Designing a nanobody against a bacterial DUF5666 domain-containing protein

The target is a bacterial DUF5666 domain-containing protein, or possibly one domain of it: MKRNFFVIQFLGIMMIHFLSSQSSAIMVGMGTEELTRESKVVIRGEVAEVEAQWSEDGKTIITRASIIITDVFKGETSSNMITVEYEGGEVGEIGYRISDVAPLKTGEEVILFLKSGKSKIEGDVHKIVGKAQGKYTIGNDEIARKCGFSVISGEDIIDNNIHVDKLIDKIRKVK

The starting nanobody, numbered sequentially rather than by an antibody scheme, is: EVQLVESGGGLVQAGGSLRLSCVASGIDLDNSRLAWYRQPPGNERDWVATIINQHLIYADSVKGRFTVSRDNAKNTLYLQMNSLEPEDTATYYCWDRGSNIWGQGTLVTVSS

A model of the two together, with the target as the first chain:
Amino acid sequence: MKRNFFVIQFLGIMMIHFLSSQSSAIMVGMGTEELTRESKVVIRGEVAEVEAQWSEDGKTIITRASIIITDVFKGETSSNMITVEYEGGEVGEIGYRISDVAPLKTGEEVILFLKSGKSKIEGDVHKIVGKAQGKYTIGNDEIARKCGFSVISGEDIIDNNIHVDKLIDKIRKVK
Amino acid sequence: EVQLVESGGGLVQAGGSLRLSCVASGIDLDNSRLAWYRQPPGNERDWVATIINQHLIYADSVKGRFTVSRDNAKNTLYLQMNSLEPEDTATYYCWDRGSNIWGQGTLVTVSS
């Protein structure tokens, strides 16, 4: 029995109901070619709104994020904004953290590898391909980084800590 | 060549207001992606707000207190800061995402 909230123990009292029992998900590393091939849409954008709410059955927290699209590298979008949905987040004082999901935060610049999915609430949404592997955060240093996953194999094919222009070139070359 | 010059920083009492300016040259504000960042003393730069085309996005810590606007005739981006708190003390920077050019910054000090 491991407590995934050891990192936030310095916050003291608020750890009482912030426990989530999570096993480390062991993933096979996905290179940029596979991520792109598995994606319907690949975009660059900025995270605008992030809202979490309880699922209909009350068993988990679902987060919906709206993304302002600045570039589309694969596929088509009907709008300059899209909705991405994933499990996890916080509602009130209660948080759910899923170890292999990379949360989206307002103000992040991102590259996302996306597929179509059904919303747990209503309508069609996008889901991240490869969970945490399908999200890059682009820093002010123009380096694309991803984190929040562990791999059993294929770490050598994962593009990480890579200049955003090089990553985009790799995406565009797929097919 | 892109150049950004911030101004308007200074000393202000907690609860006060201050307006920062970022005069831009070499870019078209209507088609630019500009942001305000701040660097508290001894800390890393923190994101404050972004303007992309017509969308305005704010960090949670400043939402409701800070407002971004622009004046295309003066090629200037503004940050209106209200209800200032001591935690808002920082050097404030304007950043153009497209060119990755930063201004030199303007210091804001909020005293108790």

All structures and effects of substitutions described here are computed predictions, not measurements.

1. What happens on changing the binder's asparagine 100 to aspartate, in the CDR3 loop? Computed binding goes down. Asn100 hydrogen bonds to the backbone of the target's Asn140 and rests against its Glu142, whereas the mutant cannot be placed on the target with confidence. Aspartate has nearly the same shape, but it lacks the amide's hydrogen bond donor and brings a negative charge close to a glutamate, either of which could explain the loss. The starting sequence remains the working design.

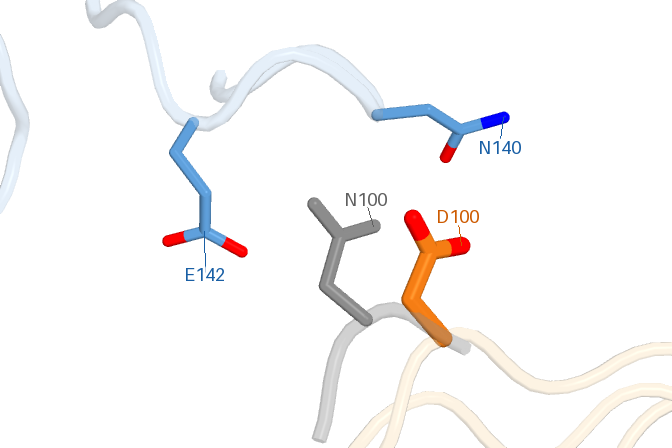
Asparagine 100 to aspartate beside the target's Asn140 and Glu142, with the old side chain in gray, the new one in orange and target residues in blue. The close-ups each come from a single predicted structure, whose polar contacts are dashed; some don't hold up in repeat predictions, and the text doesn't count them.

2. How does the binder respond to a pair of CDR2 substitutions, isoleucine 52 to leucine and isoleucine 57 to threonine? The result is a large predicted loss. Ile52 lies against the target's Ile68 and Thr70, and the binder's Ile57 against the target's Glu46, Ala48 and Ile68. The mutant has no reliable docked position. Leucine branches differently and threonine is smaller and more polar, so the pair probably spoils a hydrophobic fit, though neither can be blamed alone. Both isoleucines stay.

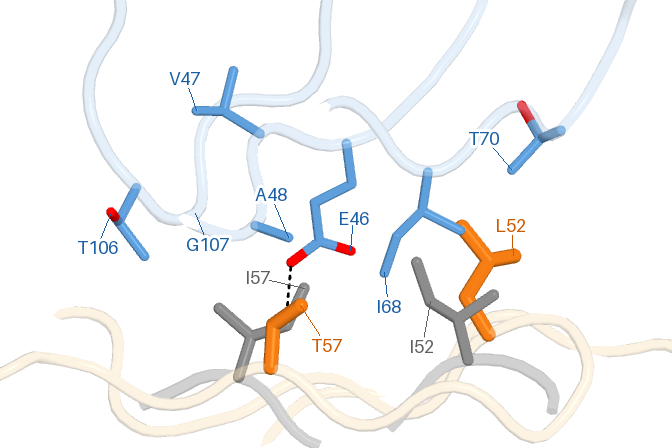
Isoleucine 52 to leucine and isoleucine 57 to threonine, with target residues including Glu46, Ala48, Ile68 and Thr70.

3. What follows from changing arginine 97 to isoleucine in CDR3? This mutant ranks far lower. The binder's Arg97 forms salt bridges with the target's Glu46 and Glu109, and with isoleucine the prediction finds no convincing complex. A short hydrocarbon side chain offers these carboxylates neither a countercharge nor a hydrogen bond, which is the likely problem. Arg97 is retained.

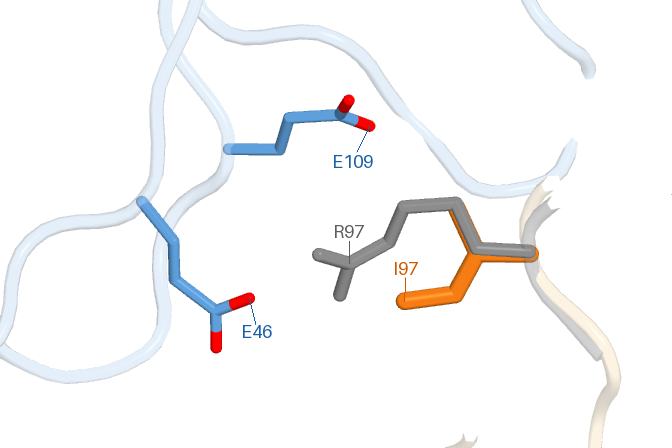
Arginine 97 to isoleucine, laid onto the earlier design's pose near the target's Glu46 and Glu109.

4. What if isoleucine 52 to phenylalanine, in CDR2, comes together with arginine 97 to asparagine? The pair is predicted to impair binding severely. The binder's Ile52 meets the target's Ile68 and Thr70 and its Arg97 pairs with the target's glutamates, but the mutant's placement is too uncertain to assign new contacts. The ring may crowd its neighbours, while asparagine is short and uncharged. Their separate effects are unknown, and neither substitution is kept.

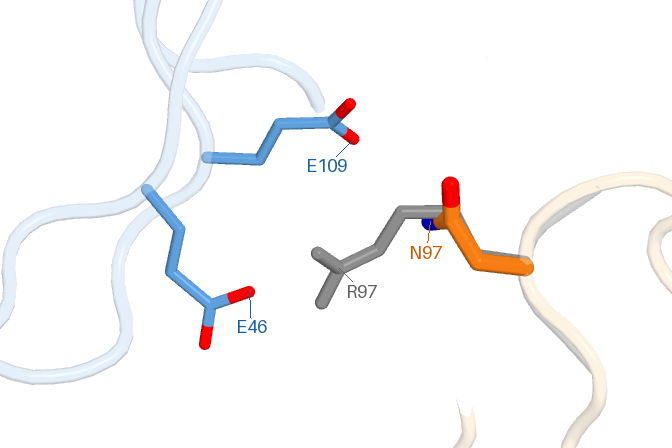
Arginine 97 to asparagine, superimposed on the earlier design's pose with the target's Glu46 and Glu109.

5. How does arginine 97 to lysine compare? Computed binding stays about the same. Like arginine, Lys97 forms salt bridges with the target's Glu46 and Glu109, although the binder's Thr50 and Ile57 lose contact with Glu46. Set beside the isoleucine mutant, this suggests that a positive charge on a long side chain matters more than arginine's particular shape. With no advantage to lysine, the working design keeps Arg97.

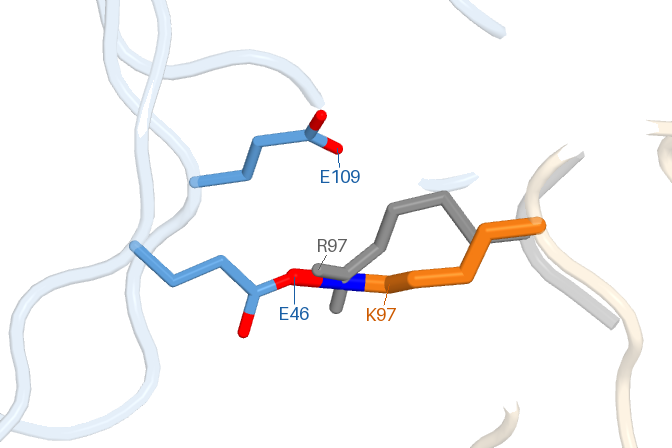
Arginine 97 to lysine, with the target's Glu46 and Glu109.

6. What does asparagine 53 to tyrosine do in CDR2? It brings a predicted gain. Asn53 has no consistent contact with the target, but Tyr53 settles against the target's Ile68, a strand residue already touched by the binder's Ile52, His55 and Ile57. The longer aromatic side chain plausibly extends this patch by reaching a surface that asparagine misses. The Tyr53 mutant becomes the working design.

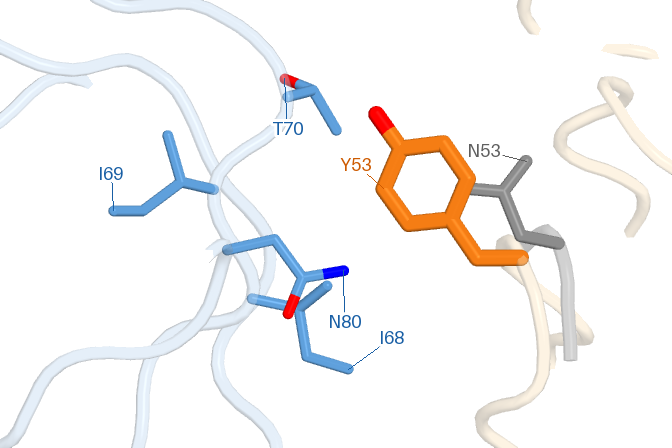
Asparagine 53 to tyrosine, with the target's Ile68, Ile69, Thr70 and Asn80.

7. With Tyr53 in place, how does asparagine 100 to aspartate fare? It is disfavored by the calculation. Here Asn100 only grazes the target's Asn140 and Glu142, and Asp100 holds no lasting contact. The binder's Arg97 gains a salt bridge to the target's Glu142, but the target's Asn140 loses its hydrogen bond with framework Tyr37 and its contact with framework Trp102. An added negative charge near an acidic surface may unsettle this side of the interface. Asn100 stays.

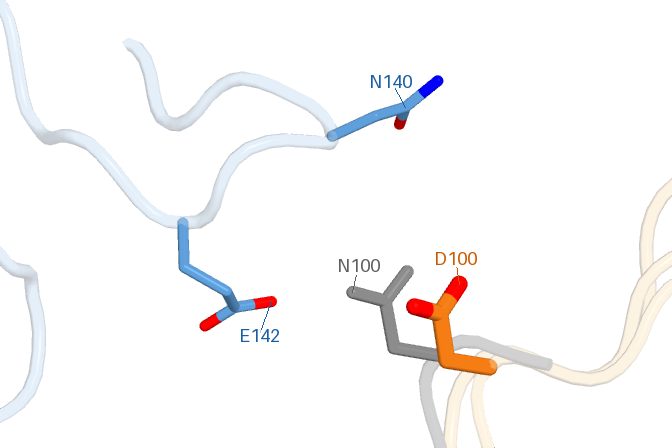
Asparagine 100 to aspartate, with the target's Asn140 and Glu142.

8. What comes of combining arginine 33 to lysine, in CDR1, with arginine 97 to tyrosine? Computed binding goes down sharply. In the working design both arginines form salt bridges with the target's Glu109, and Arg33 also leans on the target's Thr70 while lying near its like-charged Arg44. No dependable arrangement emerges for the mutant. Lysine preserves a charge and tyrosine removes one, so poorer charge pairing is a reasonable guess, but this mutant cannot separate the two effects. Both arginines remain.

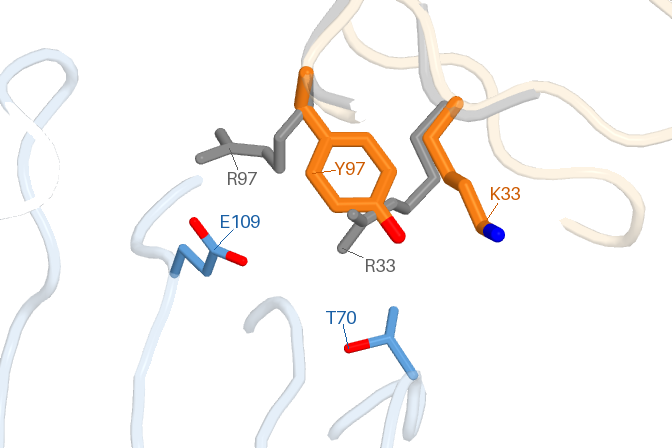
Arginine 33 to lysine and arginine 97 to tyrosine, laid onto the earlier design's pose with the target's Thr70 and Glu109.

9. What is the effect of threonine 50 to valine in CDR2? The calculation strongly disfavors it. Thr50 touches the target's Glu46 and hydrogen bonds to it, while the valine mutant finds no well-defined seat on the target. Valine is similar in size but has a methyl group in place of the hydroxyl. The lysine 97 mutant loses the same hydrogen bond at no evident cost, so the trouble may lie more in putting a nonpolar group beside a carboxylate. Thr50 is kept.

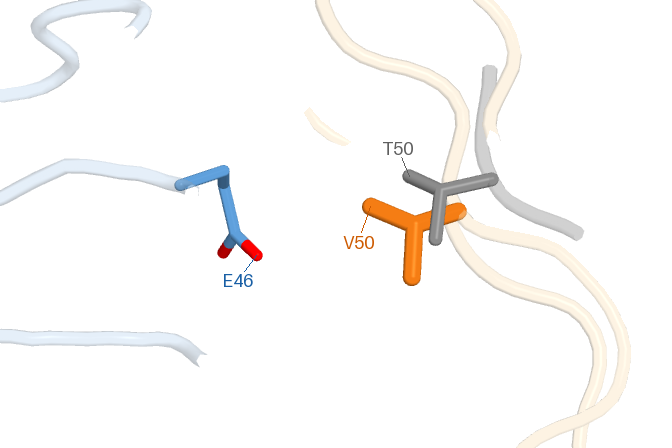
Threonine 50 to valine, with the target's Glu46.

10. Where does tyrosine 53 to valine leave the design? The mutant ranks lower. Val53 still touches the target's Ile68, as tyrosine does, while elsewhere the binder's Trp102 loses contact with the target's Asn140. Simply touching Ile68 therefore seems insufficient, and a short, branched side chain may cover this surface less well. The contacts do not explain the change at Trp102. The working design keeps Tyr53.

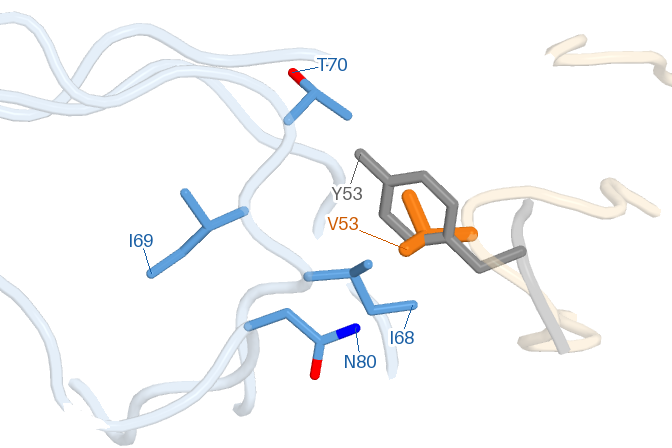
Tyrosine 53 to valine, with the target's Ile68, Ile69, Thr70 and Asn80.

11. What does arginine 97 to tyrosine do on its own? It gives a large predicted loss. Arg97 lies against the target's Glu109 in a salt bridge, and the mutant yields no trustworthy complex. This substitution is thus damaging enough without any change at binder position 33, though that does not tell us whether lysine would be tolerated there. Tyrosine is large and can hydrogen bond, so the missing positive charge is again the likely cause. Arg97 stays.

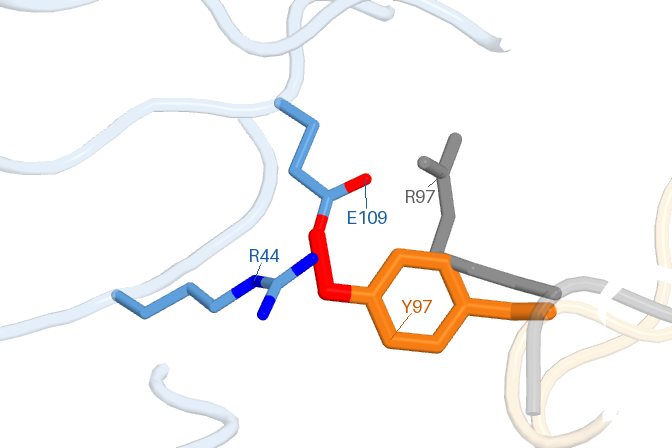
Arginine 97 to tyrosine, with the target's Arg44 and Glu109.

12. What about aspartate 28 to serine in CDR1, together with glutamine 54 to glutamate in CDR2? The pair is predicted to improve binding. Neither position keeps in contact with the target, before or after. Hydrogen bonds appear nearby instead, from the binder's Arg33 to the target's Thr70 and from the binder's Tyr53 to the backbone of the target's Ile69. The loops may sit a little differently, but the contacts do not reveal how, or which substitution is responsible. Both enter the working design.

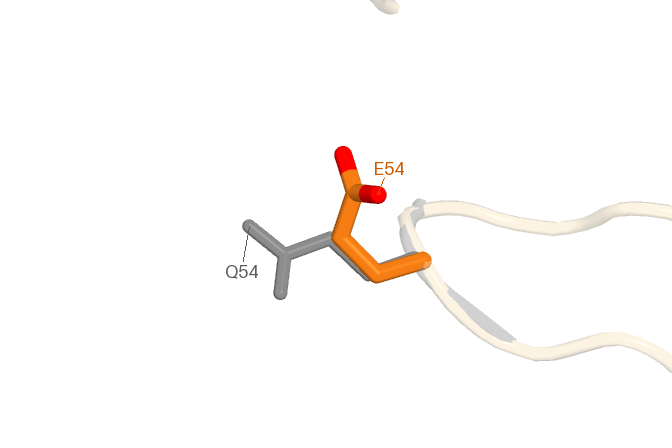
Glutamine 54 to glutamate, with no target residue close enough to be drawn.

13. How does histidine 55 to tyrosine play out in CDR2? The ranking is essentially unchanged. His55 rests against the target's Ile68 and Met81. Tyr55 keeps those contacts and also reaches the target's Asn80, hydrogen bonding to it, while the binder's Arg33 loses its hydrogen bond to the target's Thr70. These changes may offset each other, which is a reason to look beyond the substituted residue. His55 is retained.

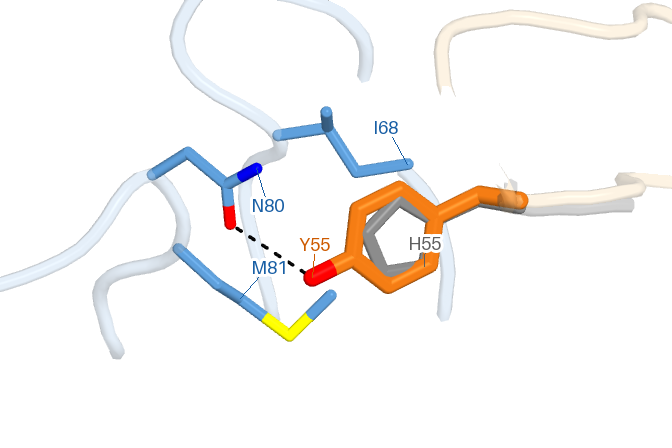
Histidine 55 to tyrosine, with the target's Ile68, Asn80 and Met81.

14. What happens with tyrosine 53 to arginine? Computed binding holds about level. Arg53 gives up tyrosine's contact with the target's Ile68 but preserves the hydrogen bond to the backbone of its Ile69, and the binder's Ile52 gains contact with the target's Glu46. An aromatic ring appears dispensable if the side chain is long and has a hydrogen bond donor at its tip. The working design continues with Tyr53.

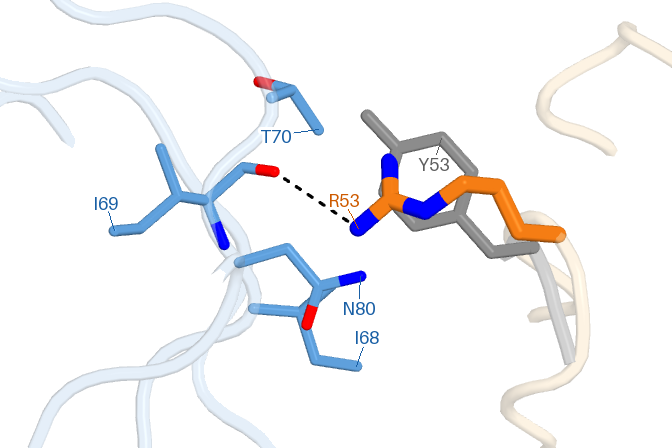
Tyrosine 53 to arginine, with the target's Ile68, Ile69, Thr70 and Asn80.

15. And what of tyrosine 53 to isoleucine? This substitution is predicted to impair binding. Ile53 only brushes the target's Ile68, Ile69 and Asn80, and its side chain cannot make tyrosine's hydrogen bond to the target backbone. Asparagine, valine and isoleucine all rank below tyrosine here while arginine matches it, suggesting that reach and a polar tip count for more than hydrophobicity alone. Tyr53 stays.

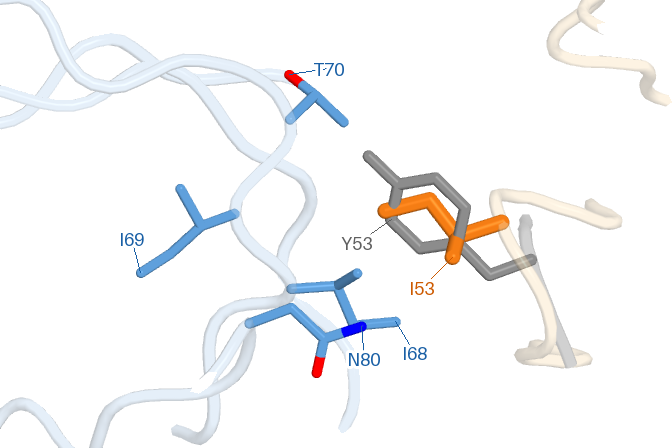
Tyrosine 53 to isoleucine, with the target's Ile68, Ile69, Thr70 and Asn80.

16. What results from tryptophan 95 to glutamine in CDR3? Computed binding goes up. Trp95 sits against the target's Asn140, which Gln95 hardly reaches, so the explanation probably lies elsewhere. The target's Glu46 gains a salt bridge with the binder's Arg33 and contacts with the binder's Ile52 and Arg97. In exchange, the binder's Thr50 lets go of Glu46, and Arg33 loses its hydrogen bond to the target's Thr70. Removing the bulky ring may let the binder settle more favorably around that glutamate. Gln95 joins the working design.

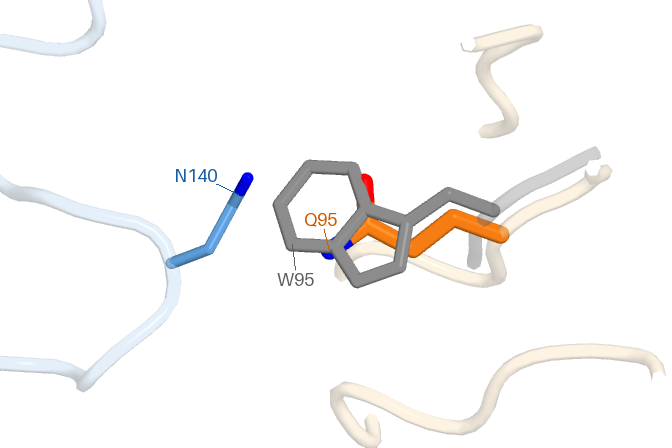
Tryptophan 95 to glutamine, with the target's Asn140.

17. Now that Gln95 is present, how does histidine 55 to tyrosine fare? There is no clear predicted gain or loss. Tyr55 again keeps histidine's contacts with the target's Ile68 and Met81 and adds contact and a hydrogen bond with its Asn80. This time nothing is lost elsewhere, so a trade between hydrogen bonds cannot explain both ties. The new bond may simply be worth little, as often happens when water can satisfy the same groups. His55 remains.

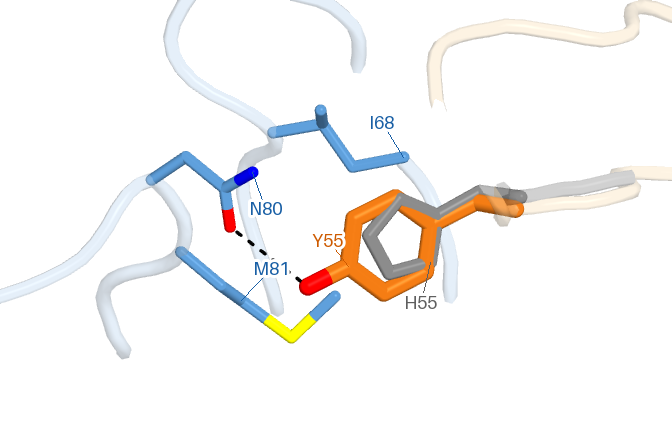
Histidine 55 to tyrosine, shown beside the target's Ile68, Asn80 and Met81.

18. What do aspartate 30 to serine and serine 32 to alanine do together in CDR1? The mutant ranks about level with the working design. Neither the old nor the new side chains engage the target consistently. The binder's Arg33 loses its salt bridge to the target's Glu46 with little apparent effect, which cautions against crediting that bridge alone for the predicted gain with Gln95. Neither substitution is carried forward.

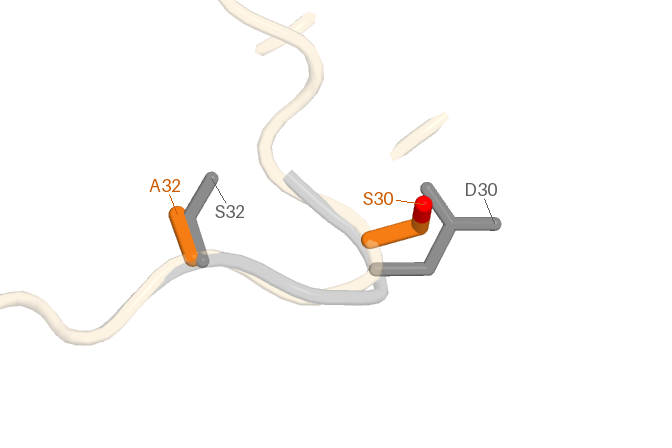
Aspartate 30 to serine and serine 32 to alanine, with no target residue near enough to be drawn.

The best design overall is mutant 16, which carries aspartate 28 to serine, asparagine 53 to tyrosine, glutamine 54 to glutamate and tryptophan 95 to glutamine. It ranks far higher than the starting nanobody, and its interface is predicted with moderate confidence.

Its sequence is: EVQLVESGGGLVQAGGSLRLSCVASGISLDNSRLAWYRQPPGNERDWVATIIYEHLIYADSVKGRFTVSRDNAKNTLYLQMNSLEPEDTATYYCQDRGSNIWGQGTLVTVSS

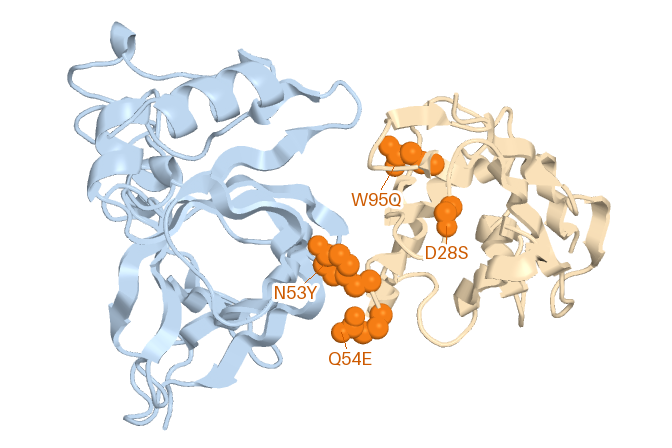
The whole final complex, with the target in pale blue, the binder in pale orange and the side chains that differ from the start as orange spheres.

What, then, does this target want from a binder? The predictions favor long, positively charged side chains facing its Glu46 and Glu109. In the final model the binder's Arg33 pairs with both and its Arg97 with Glu46. Lysine serves about as well at position 97, whereas every mutant with a neutral residue there shows a large predicted loss. Position 33 is never changed alone, so its requirements are less certain.

Around the target's Ile68, the predictions favor close packing by CDR2. That means keeping the binder's Ile52 and Ile57, although both are changed only in double mutants, with histidine or tyrosine at position 55. Binder position 53 does best with a long side chain, tyrosine or arginine, able to hydrogen bond to the backbone of the target's Ile69. At the target's Asn140, the modelled contacts come from the binder's Tyr37, Asn100 and Trp102, and glutamine is favored over tryptophan at binder position 95. The binder's Ser28 and Glu54 are favored as a pair, apparently through an indirect effect.

On the binder, the predictions argue against removing the charge at position 97, placing valine at 50, using valine or isoleucine at 53, and putting aspartate at 100 near the target's Glu142.